The target is Group-specific protein, from the Bacillus cereus group: MAVYKVEFSYDSGNSAYVLVETDMTHVQITNHFGNKLTDCAAIGYVREGQSRILALNNVTSITIALLTTAPNAVNIKDFIYYGK
The starting design is an antibody Fv with a heavy chain (HC) and a light chain (LC), each numbered straight through from its first residue: VH: QVQLPESGPRLVKPSETLSLTCSVSGESISSDFYDWTWIRQHPGKGLEWIGNILSSGNANYSPSLKTRLTISIDTSKNQFYLRLNSATAADTAVYYCARGRDPFFVVSGSDNGMAVWGQGTTVTVSS VL: DIVMTQSPLSLPVTPGEPASISCRSSQSLVLGPDEAVIDWYLQKPGQSPQLLIYLGSNRASGVPDRFSGSGSGTYFTLKISRVEAEDVGVYYCMQDLQSPRTFGQGTKVEIK

Co-folded model of the target and the binder:
């Protein structure tokens, strides 16, 4: 299992991160979230017992970095994807 | 400007419930980007994070207080609340409310962290 | 819980001289270059805490540029390039990476 920092940058200049635990390679997770940007309106997940919904419709870029340590990562299988 | 005055009884008897209100002015408590936080400071000691709450009502608590602690929010009154059951002398402290933000969400032109604090209210738990 | 350990706990200073406060975390707070989930607060005598530095190195609005934050991994430093009399008080680091949020013990800065 690896942990990635996945950062969504918005056209407003705002940004949001999620820490994602997965056995995907860097290429695989890049393709995964690239496809979700195309196909989905939002991503849902739970962090520290709190539900979060991340809108995708104004995202201008996604940056993904492999981390060496990251407590409280969300397992990629636990994301909920909302359709367009 | 945003202000977060704390209010409530300053003397609480042991075994009773410590109840405080934080009144938010100058900003809506319904913001999607902030969390609303309680911090305390025992006499002569450092700061202790107690918990927070989102405008949705989702709360997160310090594990050491979780069994006695309730944080709640009333968006129509622009207030959030602290209730600590079964008070003891160890709960004597200055209590602060503060406006926090998810460190994983960055707003352009706005500070992260607890940028706004209340003035603090001293609560004494004594017979 | 992530333990935050400050050093020194007491720091007597002479106005006009530099000061440095360190904070060590029991786990890494770093998310990338120049990005760590640590804040610094100052509590002046008789006042509420105020934010100085967020996310490792960003000065909060209105904070003088004599304050700077740096560090990586588990070791972080707040520096005051030239201490002024108004800088006295207790300085706290806080990790904001995970619940519960935790503060260091505080460093009391006072004039010699």
């Amino acid at each position: 299992m690896a942990v990635y920092k996945v950062e969504f940058s918005y056209d407003s200049g705002n940004s949001a991160y999620v820490l994602v635990e997965t056995d995907m390679t860097h290429v695989q997770i890049t393709n995964h979230f690239g496809n979700k940007l195309t196909d989905c309106a939002a991503i849902g997940y739970v962090r520290e017992g709190q539900s979060r919904i991340l809108a995708l419709n104004n995202v201008t870029s996604i940056t993904i970095a492999l981390l060496t340590t990251a407590p409280n990562a969300v397992n990629i299988k636990d994301f909920i994807y909302y359709g367009k | 400007q945003v202000q977060l005055p704390e209010s409530g009884p300053r003397l609480v008897k042991p075994s009773e419930t410590l109840s405080l209100t934080c009144s938010v002015s100058g900003e809506s408590i319904s913001s999607d980007f902030y969390d609303w936080t309680w911090i305390r400071q025992h006499p002569g000691k450092g700061l202790e994070w107690i918990g927070n709450i989102l405008s949705s009502g989702n709360a997160n608590y310090s594990p050491s207080l979780k069994t006695r602690l309730t944080i709640s929010i009333d968006t129509s009154k622009n207030q959030f609340y602290l209730r600590l059951n079964s008070a003891t002398a160890a709960d004597t402290a200055v209590y602060y409310c503060a406006r926090g933000r998810d460190p994983f969400f960055v707003v352009s032109g706005s500070d992260n962290g607890m940028a706004v604090w209340g003035q603090g209210t001293t609560v004494t738990v004594s017979s | 819980d992530i333990v935050m350990t400050q050093s020194p706990l007491s720091l007597p200073v002479t106005p006009g001289e530099p000061a440095s406060i360190s904070c060590r975390s029991s786990q890494s707070l770093v998310l990338g270059p120049d990005e760590a989930v640590i804040d610094w607060y100052l509590q002046k005598p008789g006042q509420s805490p105020q934010l100085l530095i967020y996310l490792g190195s960003n000065r909060a609005s209105g904070v003088p540029d004599r304050f700077s934050g740096s560090g990586s991994g588990t070791y972080f430093t707040l520096k005051i390039s030239r201490v002024e009399a108004e800088d006295v008080g207790v300085y706290y680091c806080m990790q904001d990476l995970q619940s519960p949020r935790t503060f260091g013990q505080g460093t009391k800065v006072e004039i010699k």
Everything that follows, structures and outcomes alike, comes from computation; nobody has yet checked any of it at the bench.

**Trial 1: LC Q98M and LC R101P**

We begin in CDR-L3 with two mutations made together, Q98M and R101P on LC. In the starting design, Q98 only grazes the target's E48, P71 and N72. R101 does more: it forms a salt bridge with the target's E48, although it also sits close to R47, which carries the same charge.

The predicted affinity conferred by this pair trails that of the running best by a wide margin, so the starting design stays. The model finds no reliable pose, so there are no new contacts to read. Proline carries no charge and cannot replace the salt bridge to E48, which may be part of the problem, but the two mutations aren't separated.

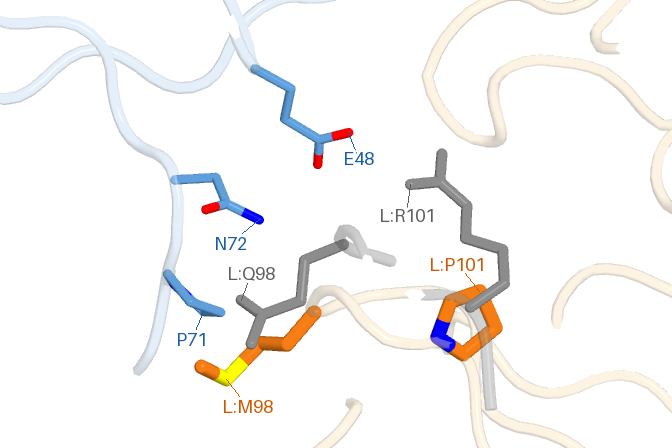
Close-up of LC Q98M and R101P near the target's E48, P71 and N72, with the old side chains in gray, the new ones in orange and the target's residues in blue. Here and below, any dashes link polar atoms that lie close in one sampled model; the text follows the consensus of the predictions, so the two can differ.

**Trial 2: HC A59Q and LC P33E**

Next, one mutation on each chain. HC A59 in CDR-H2 lightly touches the target's Q50, and it becomes glutamine. LC P33 in CDR-L1 has no steady contact with the target, and it becomes glutamate.

A note on this entry: the A59Q, P33E variant is predicted to bind the target far less tightly than the running best. We drop both mutations. Once more the model doesn't settle on a dependable pose, so the contacts can't tell us which change does the harm.

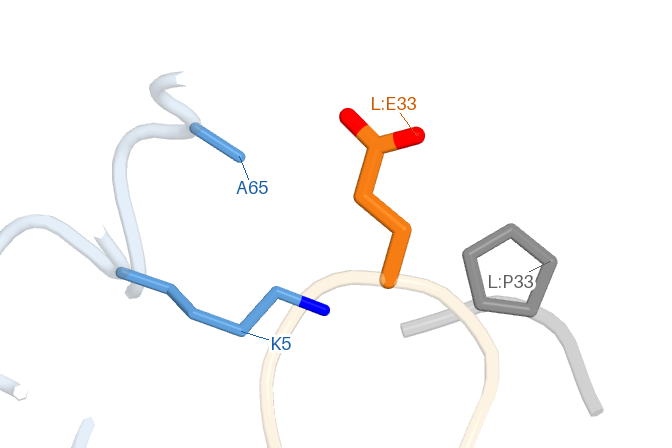
Close-up of LC P33E, with the variant laid onto the earlier design's pose, near the target's K5 and A65.

**Trial 3: HC D35Y**

Now a single mutation in CDR-H1. HC D35 makes no steady contact with the target, and D35Y puts a tyrosine there.

By prediction, D35Y makes the binder bind the target better, and it becomes the running best. Y35 now packs against the target's E48 and hydrogen bonds to it. Nearby, HC F33 picks up packing on R52, while LC S99 loses its backbone hydrogen bond to E48. A likely reason for the gain is that tyrosine offers E48 an aromatic face and a polar group without the negative charge of aspartate.

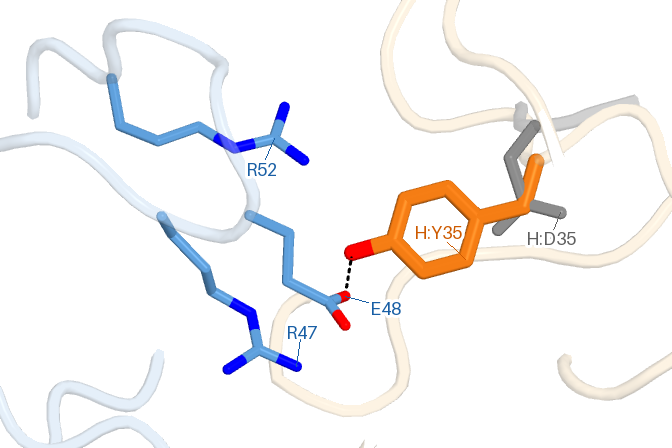
Close-up of HC D35Y, with the old binder laid onto the new pose, near the target's R47, E48 and R52.

**Trial 4: LC G32H**

We move to CDR-L1. LC G32 has no steady contact with the target, and G32H gives that position a side chain.

It would seem, on the model's reading, that G32H leaves affinity for the target lower, so glycine stays. H32 does find something to touch, packing on the target's K5. LC E35 also moves out of its uncomfortable closeness to E7, a residue of like charge. Neither change accounts for the loss, and the contacts leave it unexplained.

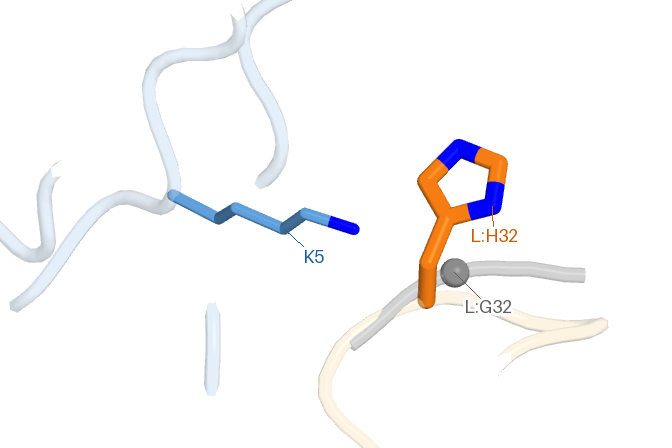
Close-up of LC G32H near the target's K5.

**Trial 5: HC F104Y**

Here is a small change in the middle of CDR-H3. HC F104 packs on the target's Y17, L19 and R47, and its backbone pairs with that of Y17. F104Y keeps the ring and adds a hydroxyl.

Picture the target bound by the F104Y variant, which is predicted to associate less readily than the running best. We keep F104. Y104 itself makes the same contacts as before. Around it, HC F33 no longer packs on R52, but new backbone hydrogen bonds form from HC D32 to R52 and from LC L97 to N72. That mixed picture doesn't explain the result.

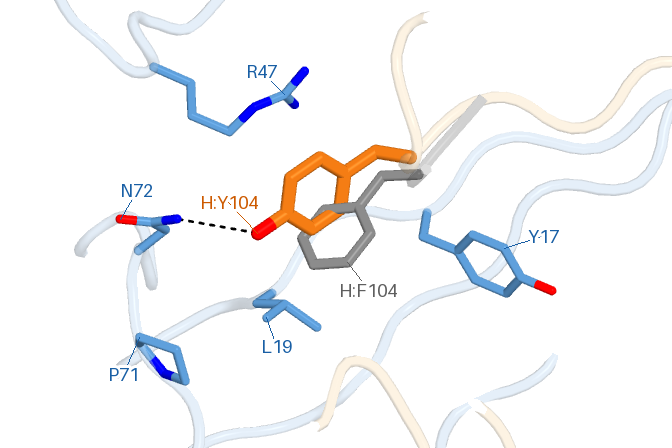
Close-up of HC F104Y near the target's Y17, L19, R47, P71 and N72.

**Trial 6: HC S108K**

Further along CDR-H3, HC S108 packs on the target's G13, and its backbone hydrogen bonds to N14. S108K swaps a small polar side chain for a long, positively charged one.

The S108K substitution is predicted to enhance affinity for the target, and we carry it forward. K108 keeps both of the serine's contacts. The one gain appears elsewhere, where HC Y35 now hydrogen bonds to R52. The lysine's own contacts don't show why it helps, but the position evidently tolerates a longer side chain.

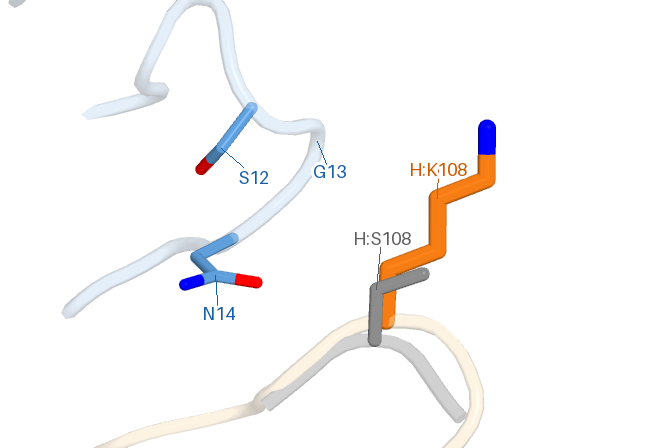
Close-up of HC S108K near the target's S12, G13 and N14.

**Trial 7: HC N58S, HC D102N, LC L31R and LC I38V**

This design carries four mutations. HC N58 in CDR-H2 brushes the target's G49 and Q50. HC D102 in CDR-H3 forms salt bridges with R47 and R52. LC L31 in CDR-L1 packs on L19, and LC I38, in the same loop, has no steady contact.

The predicted affinity conferred by this set falls far short of that of the running best, and none of it is kept. The model gives no trustworthy pose. D102N removes the negative charge that faces two arginines, and this could well contribute, but the set doesn't isolate it.

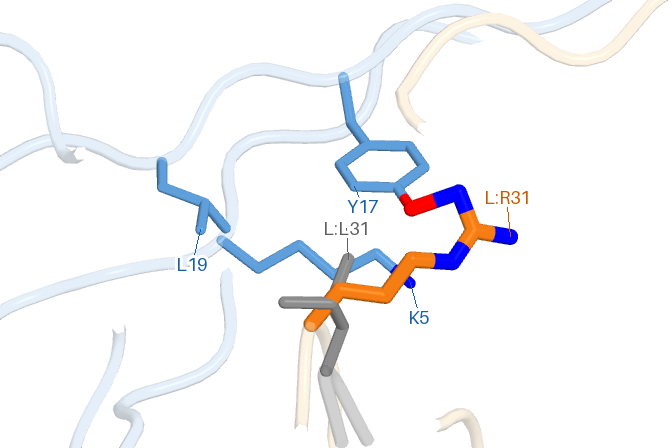
Close-up of LC L31R near the target's K5, Y17 and L19.

**Trial 8: HC F104Y, LC G32H, LC P33E and LC I38L**

Three of these mutations have appeared before, and now they arrive together. HC F104 still packs on the target's Y17, L19 and R47 and pairs with Y17 through its backbone. LC G32, P33 and I38 have no steady contacts.

A note on this entry: the four-mutation variant is predicted to bind the target more tightly than the running best, and it takes over that role. The pose shifts. H32 now packs on K5, Y17, L19, L67 and A70 and hydrogen bonds to Y17. E33 packs on L67 and T68, and hydrogen bonds to the backbone of T68, while its own backbone pairs with T69. Y104 keeps the contacts of F104, and L38 still touches nothing steadily. There is a price, since LC E35 loses its salt bridge with K5. The new polar and packing contacts in CDR-L1 probably help, though the credit belongs to the group.

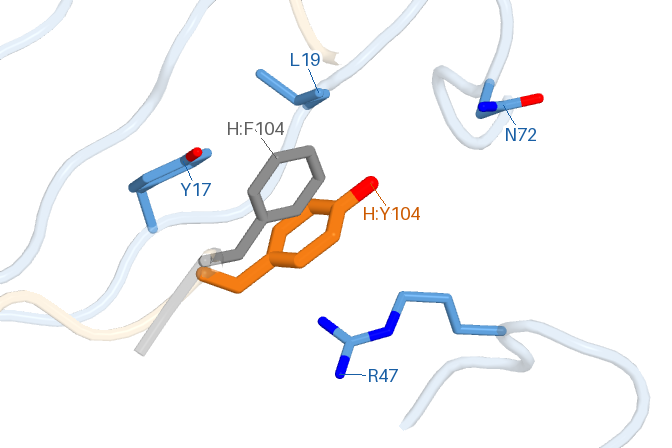
Close-up of HC F104Y near the target's Y17, L19, R47 and N72.

**Trial 9: HC D102T and LC Q98R**

We return to two earlier positions. HC D102 bridges the target's R47 and R52, and LC Q98 lightly touches E48.

By prediction, D102T and Q98R together make the binder bind the target much worse, and we set them aside. T102 has no steady contact with the target, while R98 only skims E48, P71 and N72. Threonine has no charge to offer the two arginines, which is a plausible reason for at least part of the loss.

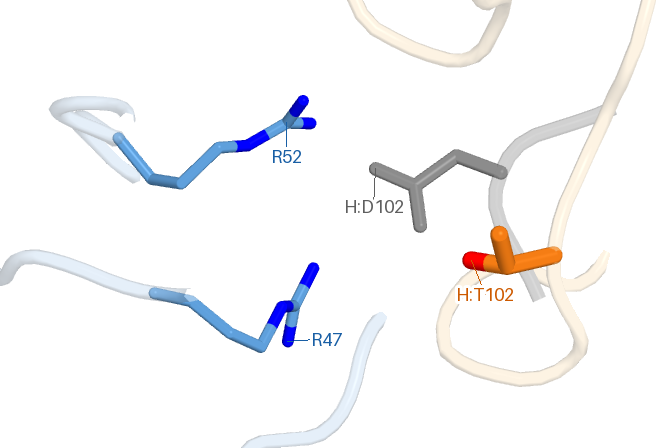
Close-up of HC D102T near the target's R47 and R52.

**Trial 10: LC Q98H**

Now position 98 is changed alone. LC Q98, in CDR-L3, has only that light touch on the target's E48, and Q98H replaces it with an aromatic ring.

It would seem from the modelling that Q98H leaves affinity for the target far lower, so glutamine remains. H98 brushes E48, P71 and N72, if anything a broader reach than before. In CDR-L1, however, LC E33 loses its packing on L67 and its backbone pairing with T69. Why a change in L3 should be felt there, the contacts don't say.

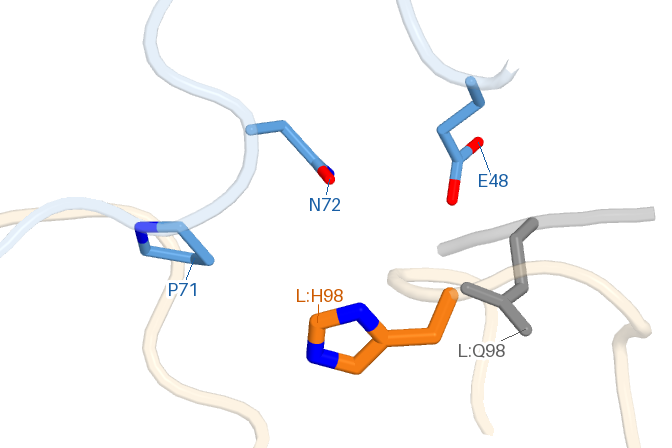
Close-up of LC Q98H near the target's E48, P71 and N72.

**Trial 11: LC S99H and LC R101K**

Staying in CDR-L3, LC S99 hydrogen bonds to the target's E48 through its backbone, and LC R101 holds its salt bridge with the same residue. Both are changed here.

Picture the target bound by the S99H, R101K variant, which is predicted to associate far less readily than the running best. Neither mutation is kept. Yet H99 still hydrogen bonds to E48, and K101 still forms the salt bridge. HC F105 trades its packing on L54 for N14 and S15. Keeping the right charge is evidently not enough here, and the contacts don't tell us what else is missing.

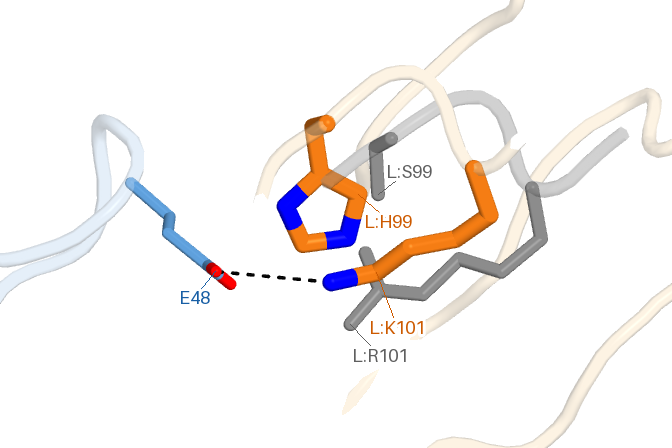
Close-up of LC S99H and R101K near the target's E48.

**Trial 12: HC N60Q and LC S99N**

HC N60 in CDR-H2 hydrogen bonds to the target's Q50, and LC S99 still has its backbone hydrogen bond to E48. Both become larger amides or gain one.

The N60Q and S99N substitutions together are predicted to reduce affinity for the target greatly, so both are dropped. Q60 packs on Q50 and hydrogen bonds to the backbone of E48, but N99 only grazes E48. Some CDR-L1 packing also goes, including LC L31 on L19. Those losses may outweigh what Q60 gains, though the pair can't be split.

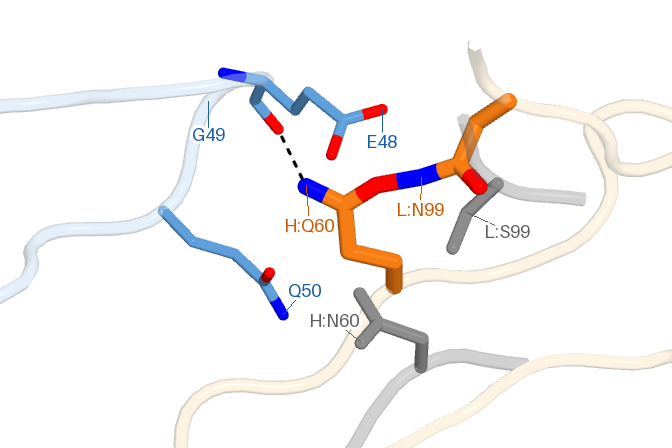
Close-up of HC N60Q and LC S99N near the target's E48, G49 and Q50.

**Trial 13: HC D102R, HC Y104H, HC F105W and HC V106I**

This design rewrites the core of CDR-H3. D102 bridges the target's R47 and R52, Y104 packs on Y17, L19 and R47, F105 packs on A16 and L54, and V106 pairs with S15 through its backbone.

The predicted affinity conferred by these four mutations trails that of the running best by a long way, and the loop stays as it was. No dependable pose emerges. D102R would set a positive charge against two arginines, a likely source of repulsion, but the other three changes may matter as well.

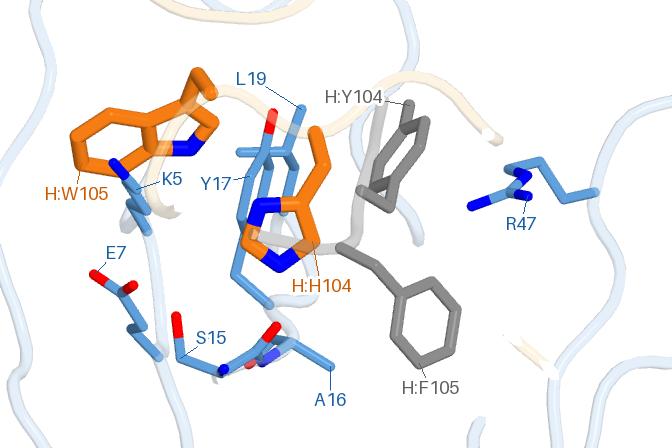
Close-up of HC Y104H and F105W, with the variant laid onto the earlier design's pose, near the target's K5, E7, S15, A16, Y17, L19 and R47.

**Trial 14: HC L54Y**

Back in CDR-H2, HC L54 makes light contact with the target's R52. L54Y offers a larger, aromatic side chain.

A note on this entry: the L54Y variant is predicted to bind the target far less tightly than the running best, and leucine stays. Y54 does pack on R52. At the same time, HC Y35 loses its hydrogen bond to R52, and LC H32 loses its packing on K5. Perhaps the bulkier ring disturbs its neighbors more than its own contact repays.

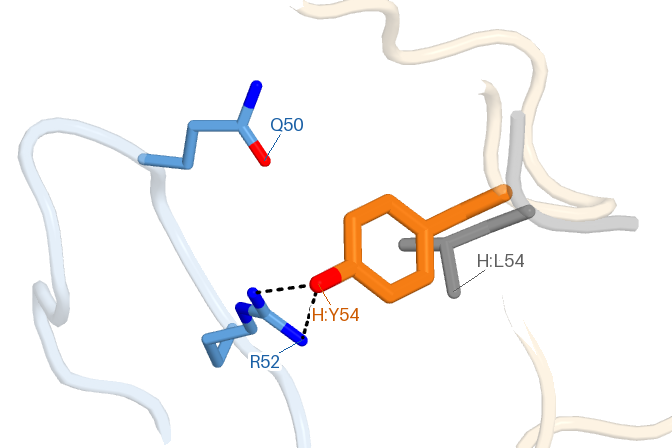
Close-up of HC L54Y near the target's Q50 and R52.

**Trial 15: HC N60Y and LC L31I**

HC N60 hydrogen bonds to the target's Q50, and LC L31 packs on L19. The first becomes tyrosine, the second isoleucine.

By prediction, N60Y and L31I together make the binder bind the target better, and both are carried forward. Y60 packs on E48 and Q50 and hydrogen bonds to R52. I31 touches Y17, L19, A70 and P71, but only lightly. Tyrosine's ring and hydroxyl suit this polar strand, so Y60 looks the likelier contributor, although the pair isn't separated.

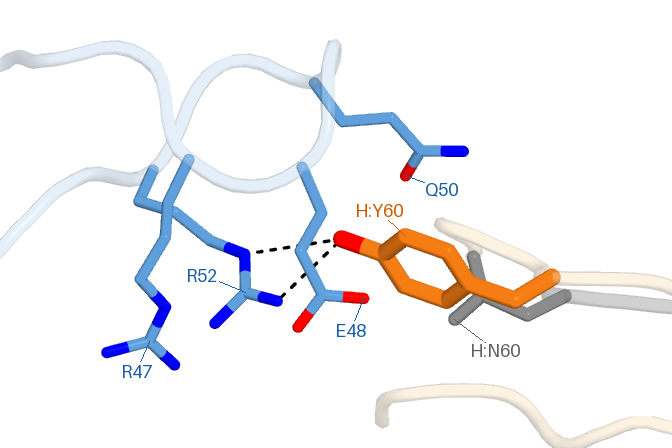
Close-up of HC N60Y near the target's R47, E48, Q50 and R52.

**Trial 16: LC L97Q**

In CDR-L3, LC L97 lightly touches the target's E48 and N72. L97Q replaces a greasy side chain with a polar one.

It would seem from the modelling that L97Q leaves affinity for the target much lower, so leucine is retained. Q97 packs on P71, and its backbone hydrogen bonds to N72, so locally it looks better connected. The losses fall in CDR-H2, where HC N58 and A59 give up hydrogen bonds to S51 and Q50. The contacts don't show how one leads to the other.

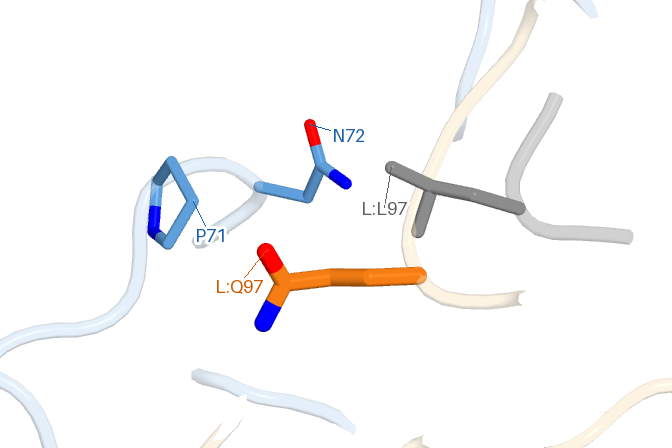
Close-up of LC L97Q near the target's P71 and N72.

**Trial 17: HC V107F**

HC V107 in CDR-H3 packs on the target's N14, and V107F enlarges it to an aromatic ring.

Picture the target bound by the V107F variant, which is predicted to associate less readily than the running best. Valine stays. F107 barely meets N14, and the neighboring F105 leaves L54 to pack on Y10, N14 and S15. The extra bulk may be crowding this stretch of the loop.

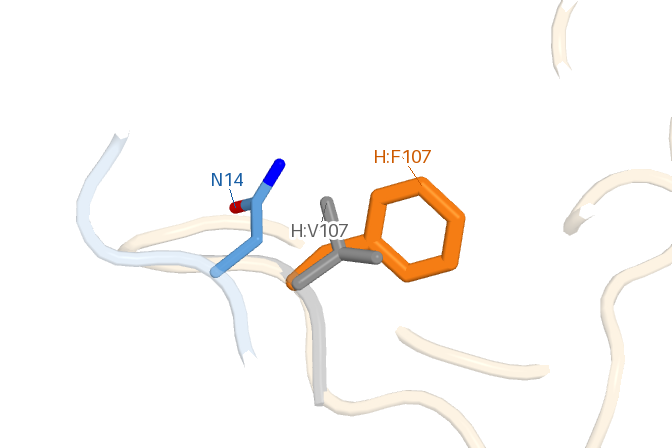
Close-up of HC V107F near the target's N14.

**Trial 18: LC E33P**

This mutation returns one CDR-L1 position to its starting residue. LC E33 packs on the target's L67 and T68, and both its side chain and its backbone hydrogen bond to T68 and T69.

The E33P substitution is predicted to reduce affinity for the target severely, and glutamate is kept. P33 retains only the packing on L67. HC Y60 also loses its hydrogen bond to R52. Proline's side chain has no polar group to offer the threonines, which fits the loss.

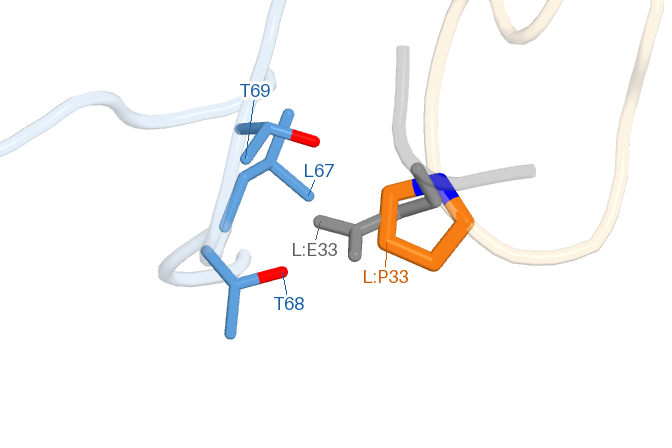
Close-up of LC E33P near the target's L67, T68 and T69.

**The overall best**

The overall best is the design from trial 15, predicted to bind far better than the start. It carries D35Y, N60Y, F104Y and S108K on HC, and L31I, G32H, P33E and I38L on LC: VH: QVQLPESGPRLVKPSETLSLTCSVSGESISSDFYYWTWIRQHPGKGLEWIGNILSSGNAYYSPSLKTRLTISIDTSKNQFYLRLNSATAADTAVYYCARGRDPYFVVKGSDNGMAVWGQGTTVTVSS VL: DIVMTQSPLSLPVTPGEPASISCRSSQSLVIHEDEAVLDWYLQKPGQSPQLLIYLGSNRASGVPDRFSGSGSGTYFTLKISRVEAEDVGVYYCMQDLQSPRTFGQGTKVEIK

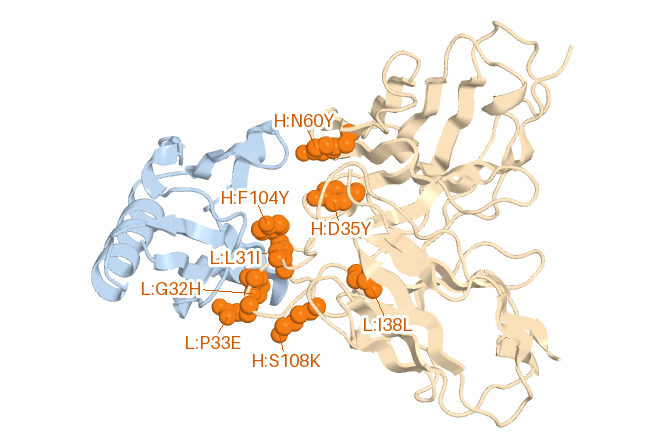
The whole final complex, with the target in pale blue, the binder in pale orange and the side chains that differ from the start as orange spheres.

**What this target wants from a binder**

The predictions favor a CDR-H3 that lies along the target's strands. At HC 102 they favor an acid facing R47 and R52: asparagine, threonine and arginine all appear in designs that fall far behind, though always in company. At HC 104 an aromatic ring suits Y17, L19 and R47. Tyrosine loses alone but belongs to a winning group, so its value seems to depend on context. Valine is favored over phenylalanine at HC 107, and lysine over serine at HC 108.

Around E48, Q50 and R52, tyrosine is favored at HC 35 and, with less certainty, at HC 60, where it arrives with another mutation. Leucine is favored over tyrosine at HC 54, so aromatic bulk isn't welcome everywhere.

On LC, glutamate at 33 is strongly favored over proline, with polar contacts to T68 and T69. Histidine at 32 loses alone but wins as part of a group. In CDR-L3, leucine at 97 and glutamine at 98 are best left alone, even though their contacts look slight. S99 and R101 both reach E48, and every design that changes either one falls far behind, though never through a single mutation.

What to avoid, then, is losing the negative charge opposite the arginines, adding bulk at HC 54 or 107, and judging a position only by how much it touches.